# A minibinder against a CULT domain-containing protein

The starting design was a 63-residue minibinder that laid two helices against a CULT domain-containing protein from Gammaproteobacteria. All structures and binding outcomes here were computational estimates, and none was measured.

Target sequence: MSELVTTKKKPTVIESLLDDFEEKLKKRSDNFIKCANCKHVLTHEDTAISVGGTHRHVKTNPFGLTFEFRCYSEALGCAISGPDESAHSWFPGCVWQYLHCEACNQHLGWFFHGSESFYGMRSDAICIE

Starting binder sequence: NRERRIREFEEMQRQVTALFMRRLRARHRRGELTDEQVAQEKMLFHYLLLEQRDEFMRRLNAQ

Predicted structure:
């Protein structure tokens, strides 16, 4: 359809781009990752990443506690606490800090940063809805 | 050139973001969204901007 002969108002380039984003938002509206304790939104499945070749990790801390956790690139619903720790980091070149739900303070896992930055969230502390 | 293309892309994203925020605030003021729904839409929009930037950079680097 020729833009030069139409009297119908057409969207700007910016409006068209936003319409495309809004369509994508609708398709993704139900894949949030939430705190298992309080249902606060922590991140979205689209931020899932692989670290060290896998998304899912099983690691044991120095006290013998074993955790299964998943890796994400963003965690806007979470809070980070404590000093940078280098001891017993499961990921070479990274230090870590505690990660918790910003709404209910439930321990979620760890923020790893250094040679790369990412969030490890315990599988039993999150739910996907 | 590369730098100019990046600046143009970033400016386009700023303009889309400004329009998104205007529309989102209007919907919220009209009572169409809860506070949680506003936060969810902002989070998704942020992630879509990052995805779009990654695709843009892949195309730019393939040239």
């Amino acid at each position: 359809m020729s833009e030069l002969v139409t009297t119908k108002k057409k969207p700007t380039v910016i409006e068209s781009l936003l319409d495309d984003f809004e369509e994508k938002l609708k398709k993704r509206s139900d894949n949030f990752i939430k705190c298992a304790n309080c249902k606060h939104v922590l991140t979205h499945e689209d931020t899932a990443i692989s670290v060290g070749g896998t998304h899912r990790h099983v690691k044991t801390n120095p006290f013998g506690l074993t955790f299964e956790f998943r890796c994400y690139s963003e965690a806007l619903g979470c809070a980070i606490s404590g000093p940078d720790e280098s001891a017993h980091s499961w990921f070479p070149g990274c230090v870590w800090q505690y990660l918790h739900c910003e709404a209910c303070n439930q321990h979620l896992g760890w923020f790893f940063h250094g040679s790369e930055s990412f969030y490890g969230m315990r599988s039993d502390a999150i739910c996907i809805e | 050139n590369r730098e100019r293309r990046i600046r143009e892309f970033e400016e386009m994203q700023r303009q889309v973001t400004a329009l998104f925020m205007r529309r989102l605030r209007a919907r919220h003021r009209r009572g169409e969204l809860t506070d949680e729904q506003v936060a969810q839409e902002k989070m998704l929009f942020h992630y879509l901007l990052l995805e779009q930037r990654d695709e843009f950079m892949r195309r730019l680097n393939a040239q």

The binder's first helix set Met12, Gln15, Val16, Leu19 and Phe20 against a helical stretch of the target bearing Ile14, Leu17 and Leu18, while binder Arg23 paired with target Asp19 and Glu22. The second helix covered target Phe21 and Leu25 and reached across the strand residues Phe32 and His44 to a loop holding Glu74 and Leu76.

Each candidate carried a few swaps in the binder and was compared with the template, the best design at that point.

## Along the target's helix and neighboring strands

Candidate 1, L48M/Q52M, was predicted to impair binding. On the binder's second helix, Leu48 had rested against target Phe21, Lys24, Leu25 and Arg28, and Gln52 against Phe21. Two flexible methionines may have fitted that surface less snugly, but the candidate could not be placed reliably, so their contacts were unknown.

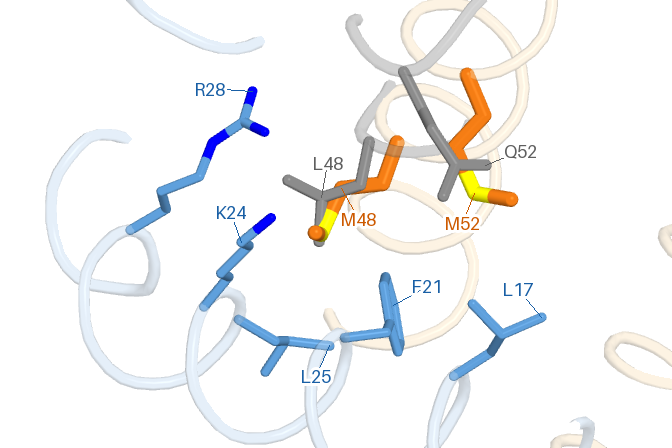
L48M/Q52M near target Phe21, Lys24 and Leu25, with old side chains in gray, new ones in orange and target residues in blue. Dashes in these pictures mark polar contacts in a single prediction; only those that persist from model to model count as bonds in the text.

For candidate 2, M12A/L44V/L49N, the predicted effect was negative. Binder Met12 had touched target Leu17, binder Leu49 had met Phe21, and binder Leu44 had sat among Leu25, Arg28, Phe32 and His44. No dependable complex emerged, although smaller or more polar side chains would plausibly bury less hydrophobic surface.

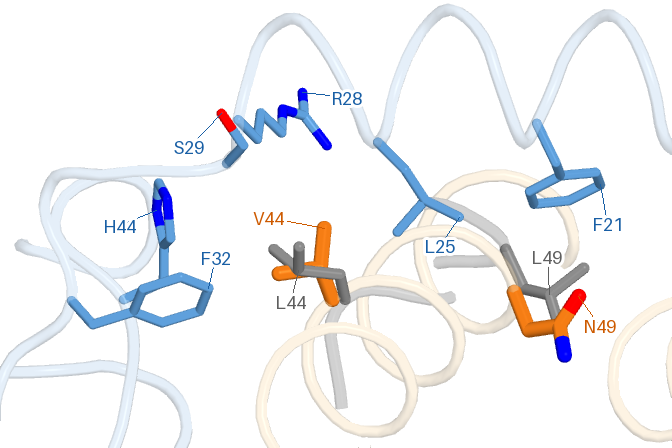
L44V/L49N with target Phe21, Leu25, Phe32 and His44.

Candidate 3 carried Q15N/R23F/Q52E and was computed to be unfavorable. Phenylalanine could not replace the salt bridges from binder Arg23 to target Asp19 and Glu22, which was one possible cost. The other swaps shortened a side chain beside target Ile14 and put a charge beside Phe21. The resulting arrangement was uncertain.

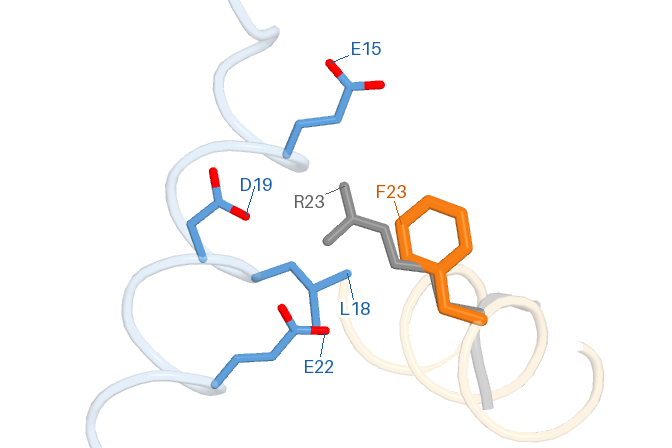
R23F beside target Leu18, Asp19 and Glu22.

M12L/Q40L/L48F, candidate 4, was predicted to be harmful. Binder Gln40 had lain against target Phe32 and Val41, while positions 12 and 48 faced the target's helix. All three replacements were hydrophobic, like much of the surface opposite, and without a trustworthy placement the contacts did not explain the loss.

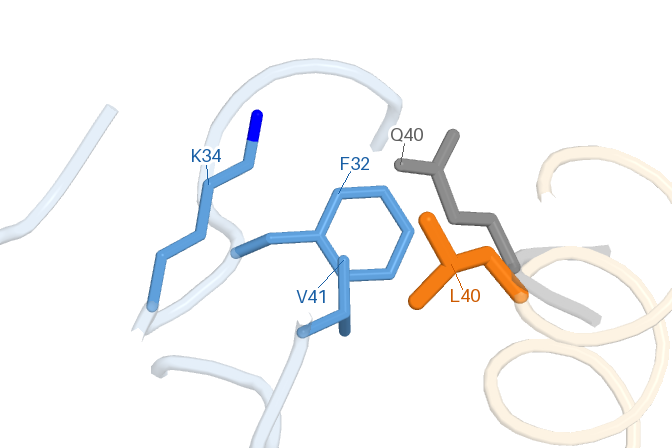
Q40L, overlaid on the template's pose, near target Phe32, Lys34 and Val41.

Candidate 5, V16P/F20M/E51D, was predicted to be damaging. Binder Val16 had nestled among target Ile14, Leu17 and Leu18, binder Phe20 had touched Leu18, and binder Glu51 had paired with Arg28. The new geometry was unresolved, but proline lacks the backbone hydrogen bond donor a helix needs and may have distorted the first helix. The starting design remained the template.

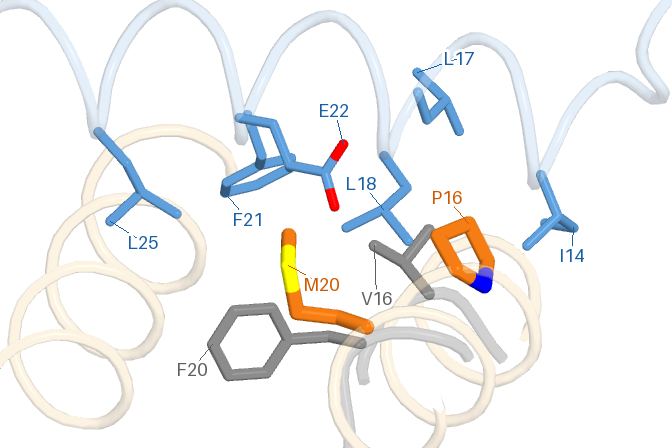
V16P/F20M, overlaid on the template's pose, facing target Ile14, Leu17 and Leu18.

## The charged rim and the surface around target Phe21

Candidate 6, Q40E/L50K, was predicted to improve binding. Binder Glu40 kept the glutamine's contact with target Phe32, left Val41 and formed a salt bridge with Lys34. Where binder Leu50 had merely leaned on target Glu74, lysine added a second salt bridge. This charge matching probably outweighed the costs: binder Tyr47 lost its hydrogen bond to target Thr43 and its contacts with His44 and Leu76, and binder Glu36 came near the like-charged target Glu129. Both swaps entered the template.

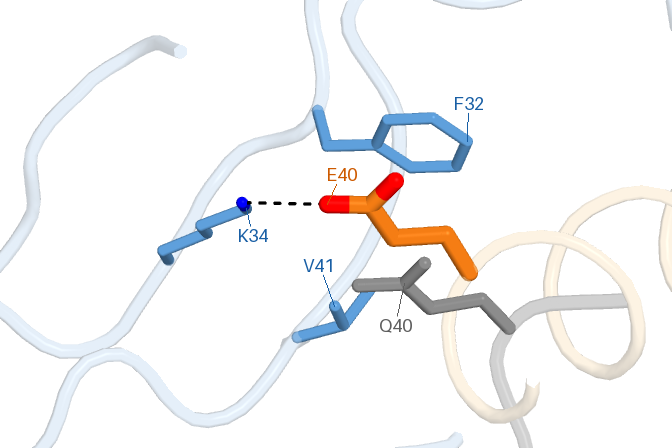
Q40E beside target Phe32, Lys34 and Val41.

The predicted effect of candidate 7, M43Y/L48I, was negative. Binder Tyr43 retained methionine's contacts with target Val41, Thr43 and Leu76, adding Leu42 and a hydrogen bond to Thr43. Binder Ile48, however, no longer reached target Leu25. Isoleucine branches closer to the backbone than leucine and may have fitted less well, though either swap could have been responsible.

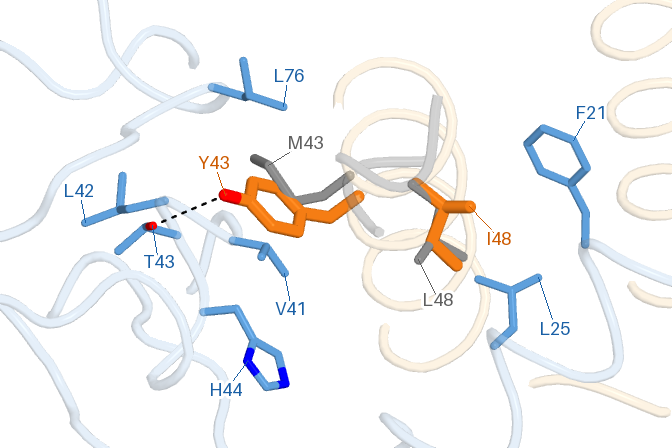
M43Y/L48I with target Phe21, Leu25, Thr43 and Leu76.

Candidate 8, Q15Y/L48F, was computed to be strongly unfavorable. Binder Gln15 had bordered target Ile14, and binder Leu48 had fitted against Phe21, Lys24 and Leu25. Aromatic rings may have been too bulky at one or both sites, but there was no reliable structure to confirm this.

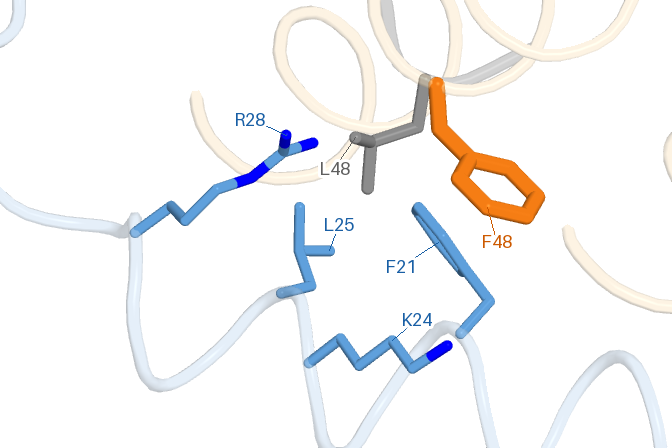
L48F among target Phe21, Lys24, Leu25 and Arg28.

With L48Q/L49F, candidate 9 was predicted to impair binding. The polar binder Gln48 lost leucine's contact with target Phe21 and lay along Lys24, Leu25 and Arg28, while binder Phe49 still met Phe21. Farther away, binder Tyr47 left target Glu74 and binder Lys50 lost its salt bridge there, suggesting that the second helix had settled differently.

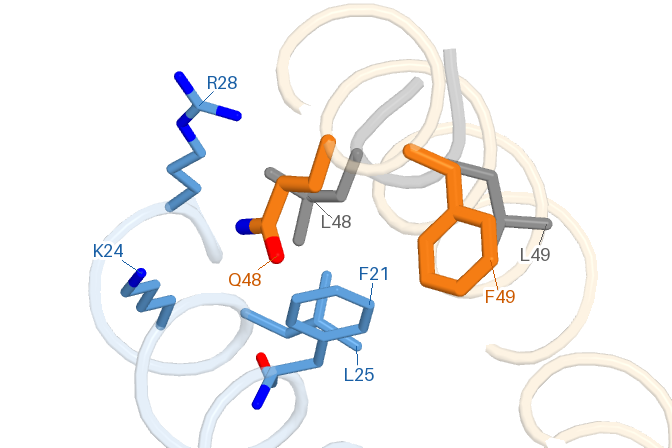
L48Q/L49F facing target Phe21, Lys24, Leu25 and Arg28.

Candidate 10, R23N/E40L/L48D, was predicted to be severely damaging. It removed the binder charges that had paired with target Asp19, Glu22 and Lys34, and put an acid where leucine had covered target Phe21 and Leu25. Lost salt bridges and the cost of burying a charge were both plausible causes, though its position on the target was left undetermined.

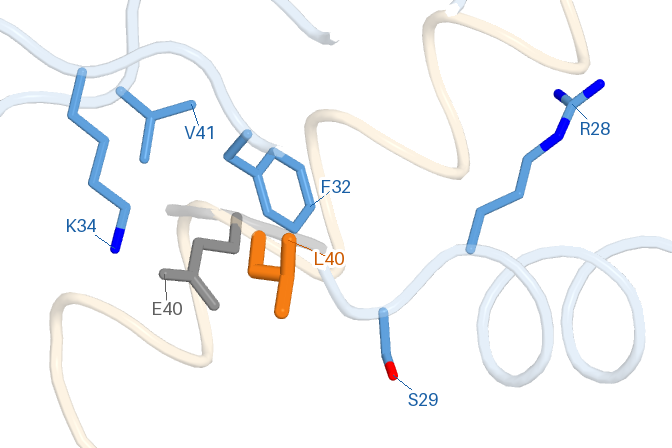
E40L, overlaid on the template's pose, near target Phe32, Lys34 and Val41.

## The target's helix from Ile14 to Leu25

M12L/E41R, candidate 11, was predicted to be advantageous. Binder Leu12 touched both target Ile14 and Leu17, where methionine had reached only Leu17. Binder Glu41 had just grazed target Leu25, whereas arginine formed a salt bridge with Glu22. Meanwhile, binder Arg23 lost its bridge to target Glu22, as did binder Glu51 to Arg28. Fuller packing, the charge reversal or both may have helped, and both swaps were carried forward.

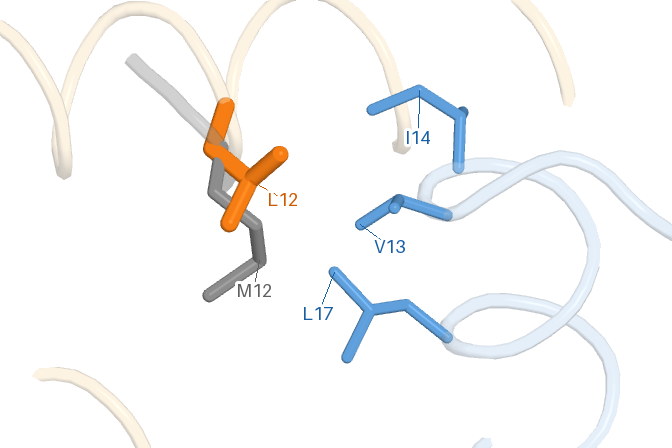
M12L beside target Val13, Ile14 and Leu17.

Candidate 12, E40M/L44N, had a strongly negative predicted effect. Methionine could not sustain the salt bridge from binder Glu40 to target Lys34, and a small, polar asparagine was probably a poor substitute for leucine between target Leu25 and Phe32. The modelled complex was too uncertain to show new contacts.

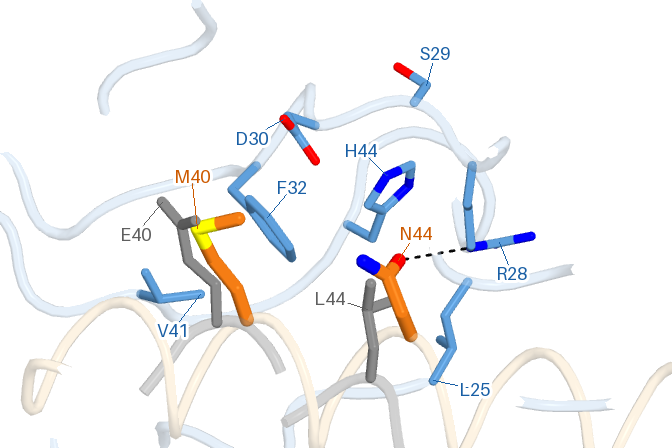
E40M/L44N near target Leu25, Phe32, Val41 and His44.

Candidate 13 introduced Q15L/L48S and was predicted to impair binding greatly. Binder Leu15 touched target Ile14 just as glutamine had, but binder Ser48 kept only Phe21, losing Lys24 and Leu25. Binder Tyr47 and Glu51 picked up contacts with target Arg28. The thinner packing at position 48 seemed the likelier cause, although it was not tested alone.

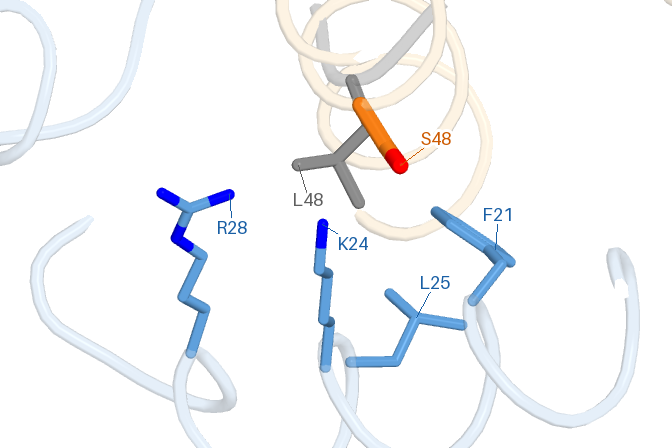
L48S with target Phe21, Lys24, Leu25 and Arg28.

L12W/K50R, candidate 14, was predicted to be very harmful. Binder Leu12 had fitted against target Ile14 and Leu17, and binder Lys50 against Glu74. Arginine preserved the charge, so tryptophan's bulk was a natural suspect, but no credible binding geometry was available to settle the question.

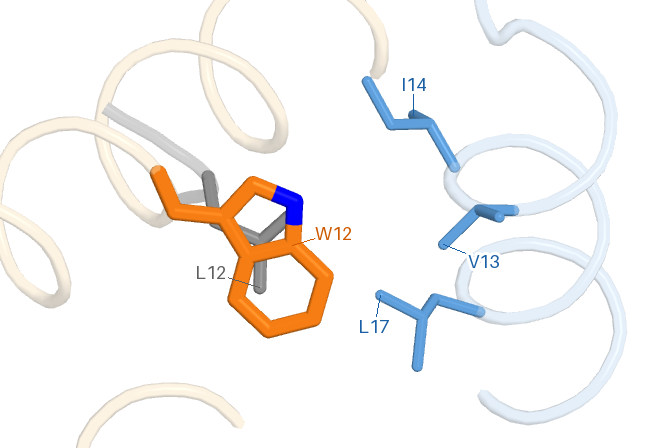
L12W beside target Val13, Ile14 and Leu17.

## The pocket between target Leu25 and His44

Candidate 15, R5Q/L44Y/Q52H, was computed to be strongly favorable. Binder Tyr44 kept leucine's contacts with target Leu25, Arg28, Phe32 and His44, extended to Asp46, and hydrogen-bonded to both Arg28 and Asp46. A ring tipped with a hydroxyl appeared to suit this hydrophobic pocket with its polar edge. Binder His52 added target Leu17 to the Phe21 contact that glutamine had made, while binder Leu48 lost Leu25. Binder position 5 made no consistent contact before or after. All three swaps joined the template.

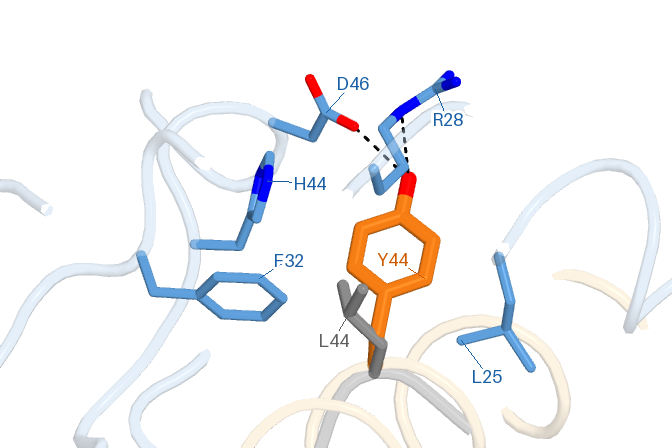
L44Y among target Leu25, Arg28, Phe32, His44 and Asp46.

Candidate 16, Y44L/H46L/K50R, was predicted to be highly damaging. Restoring binder Leu44 removed the hydrogen bonds to target Arg28 and Asp46. Binder Leu46 settled against target Leu76, which histidine had only brushed, and binder Arg50 kept the salt bridge to Glu74. Elsewhere, binder Met43 lost target Leu76, binder Val16 lost Phe21, and binder Leu48 regained Leu25. The result supported a role for the tyrosine without isolating it.

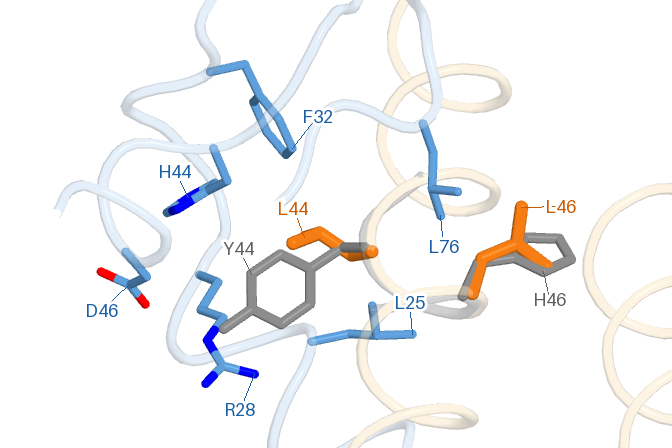
Y44L/H46L with target Arg28, Phe32, Asp46 and Leu76.

## The whole interface

Candidate 15 was the best design overall and was predicted to bind far better than the start. It carried R5Q/M12L/Q40E/E41R/L44Y/L50K/Q52H.

Final binder sequence: NRERQIREFEELQRQVTALFMRRLRARHRRGELTDEQVAERKMYFHYLLKEHRDEFMRRLNAQ

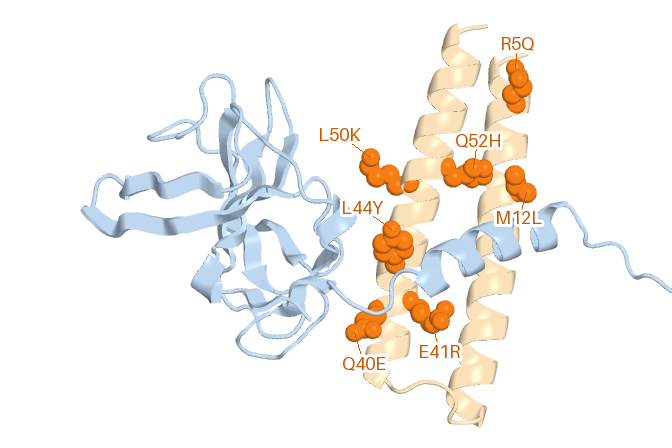
The final complex, with the target in pale blue, the binder in pale orange and side chains that differ from the start as orange spheres.

The predictions favored a hydrophobic center bordered by complementary charges, though swaps always came in groups and each position's share remained an inference. Binder Leu12, Val16, Leu19 and Phe20 together covered target Ile14, Leu17 and Leu18, while binder Phe45, Leu48, Leu49 and His52 surrounded target Phe21. Binder Met43 spanned the strands and target Leu76. At binder position 44, the favored side chain was tyrosine, which could both fill the pocket and form hydrogen bonds at its edge.

Around that center, the predictions favored an acid at binder position 40 for target Lys34, and basic side chains at binder positions 23, 41 and 50 for target Asp19, Glu22 and Glu74, respectively. They also favored keeping binder Leu48, since every candidate that replaced it fared worse, whether the substitute was aliphatic, aromatic or polar. The features to avoid, judging from the unfavorable candidates, were small side chains at position 44, bulky rings at 12 or 15, proline within the first helix, and neutral replacements for the charges at 23 and 40.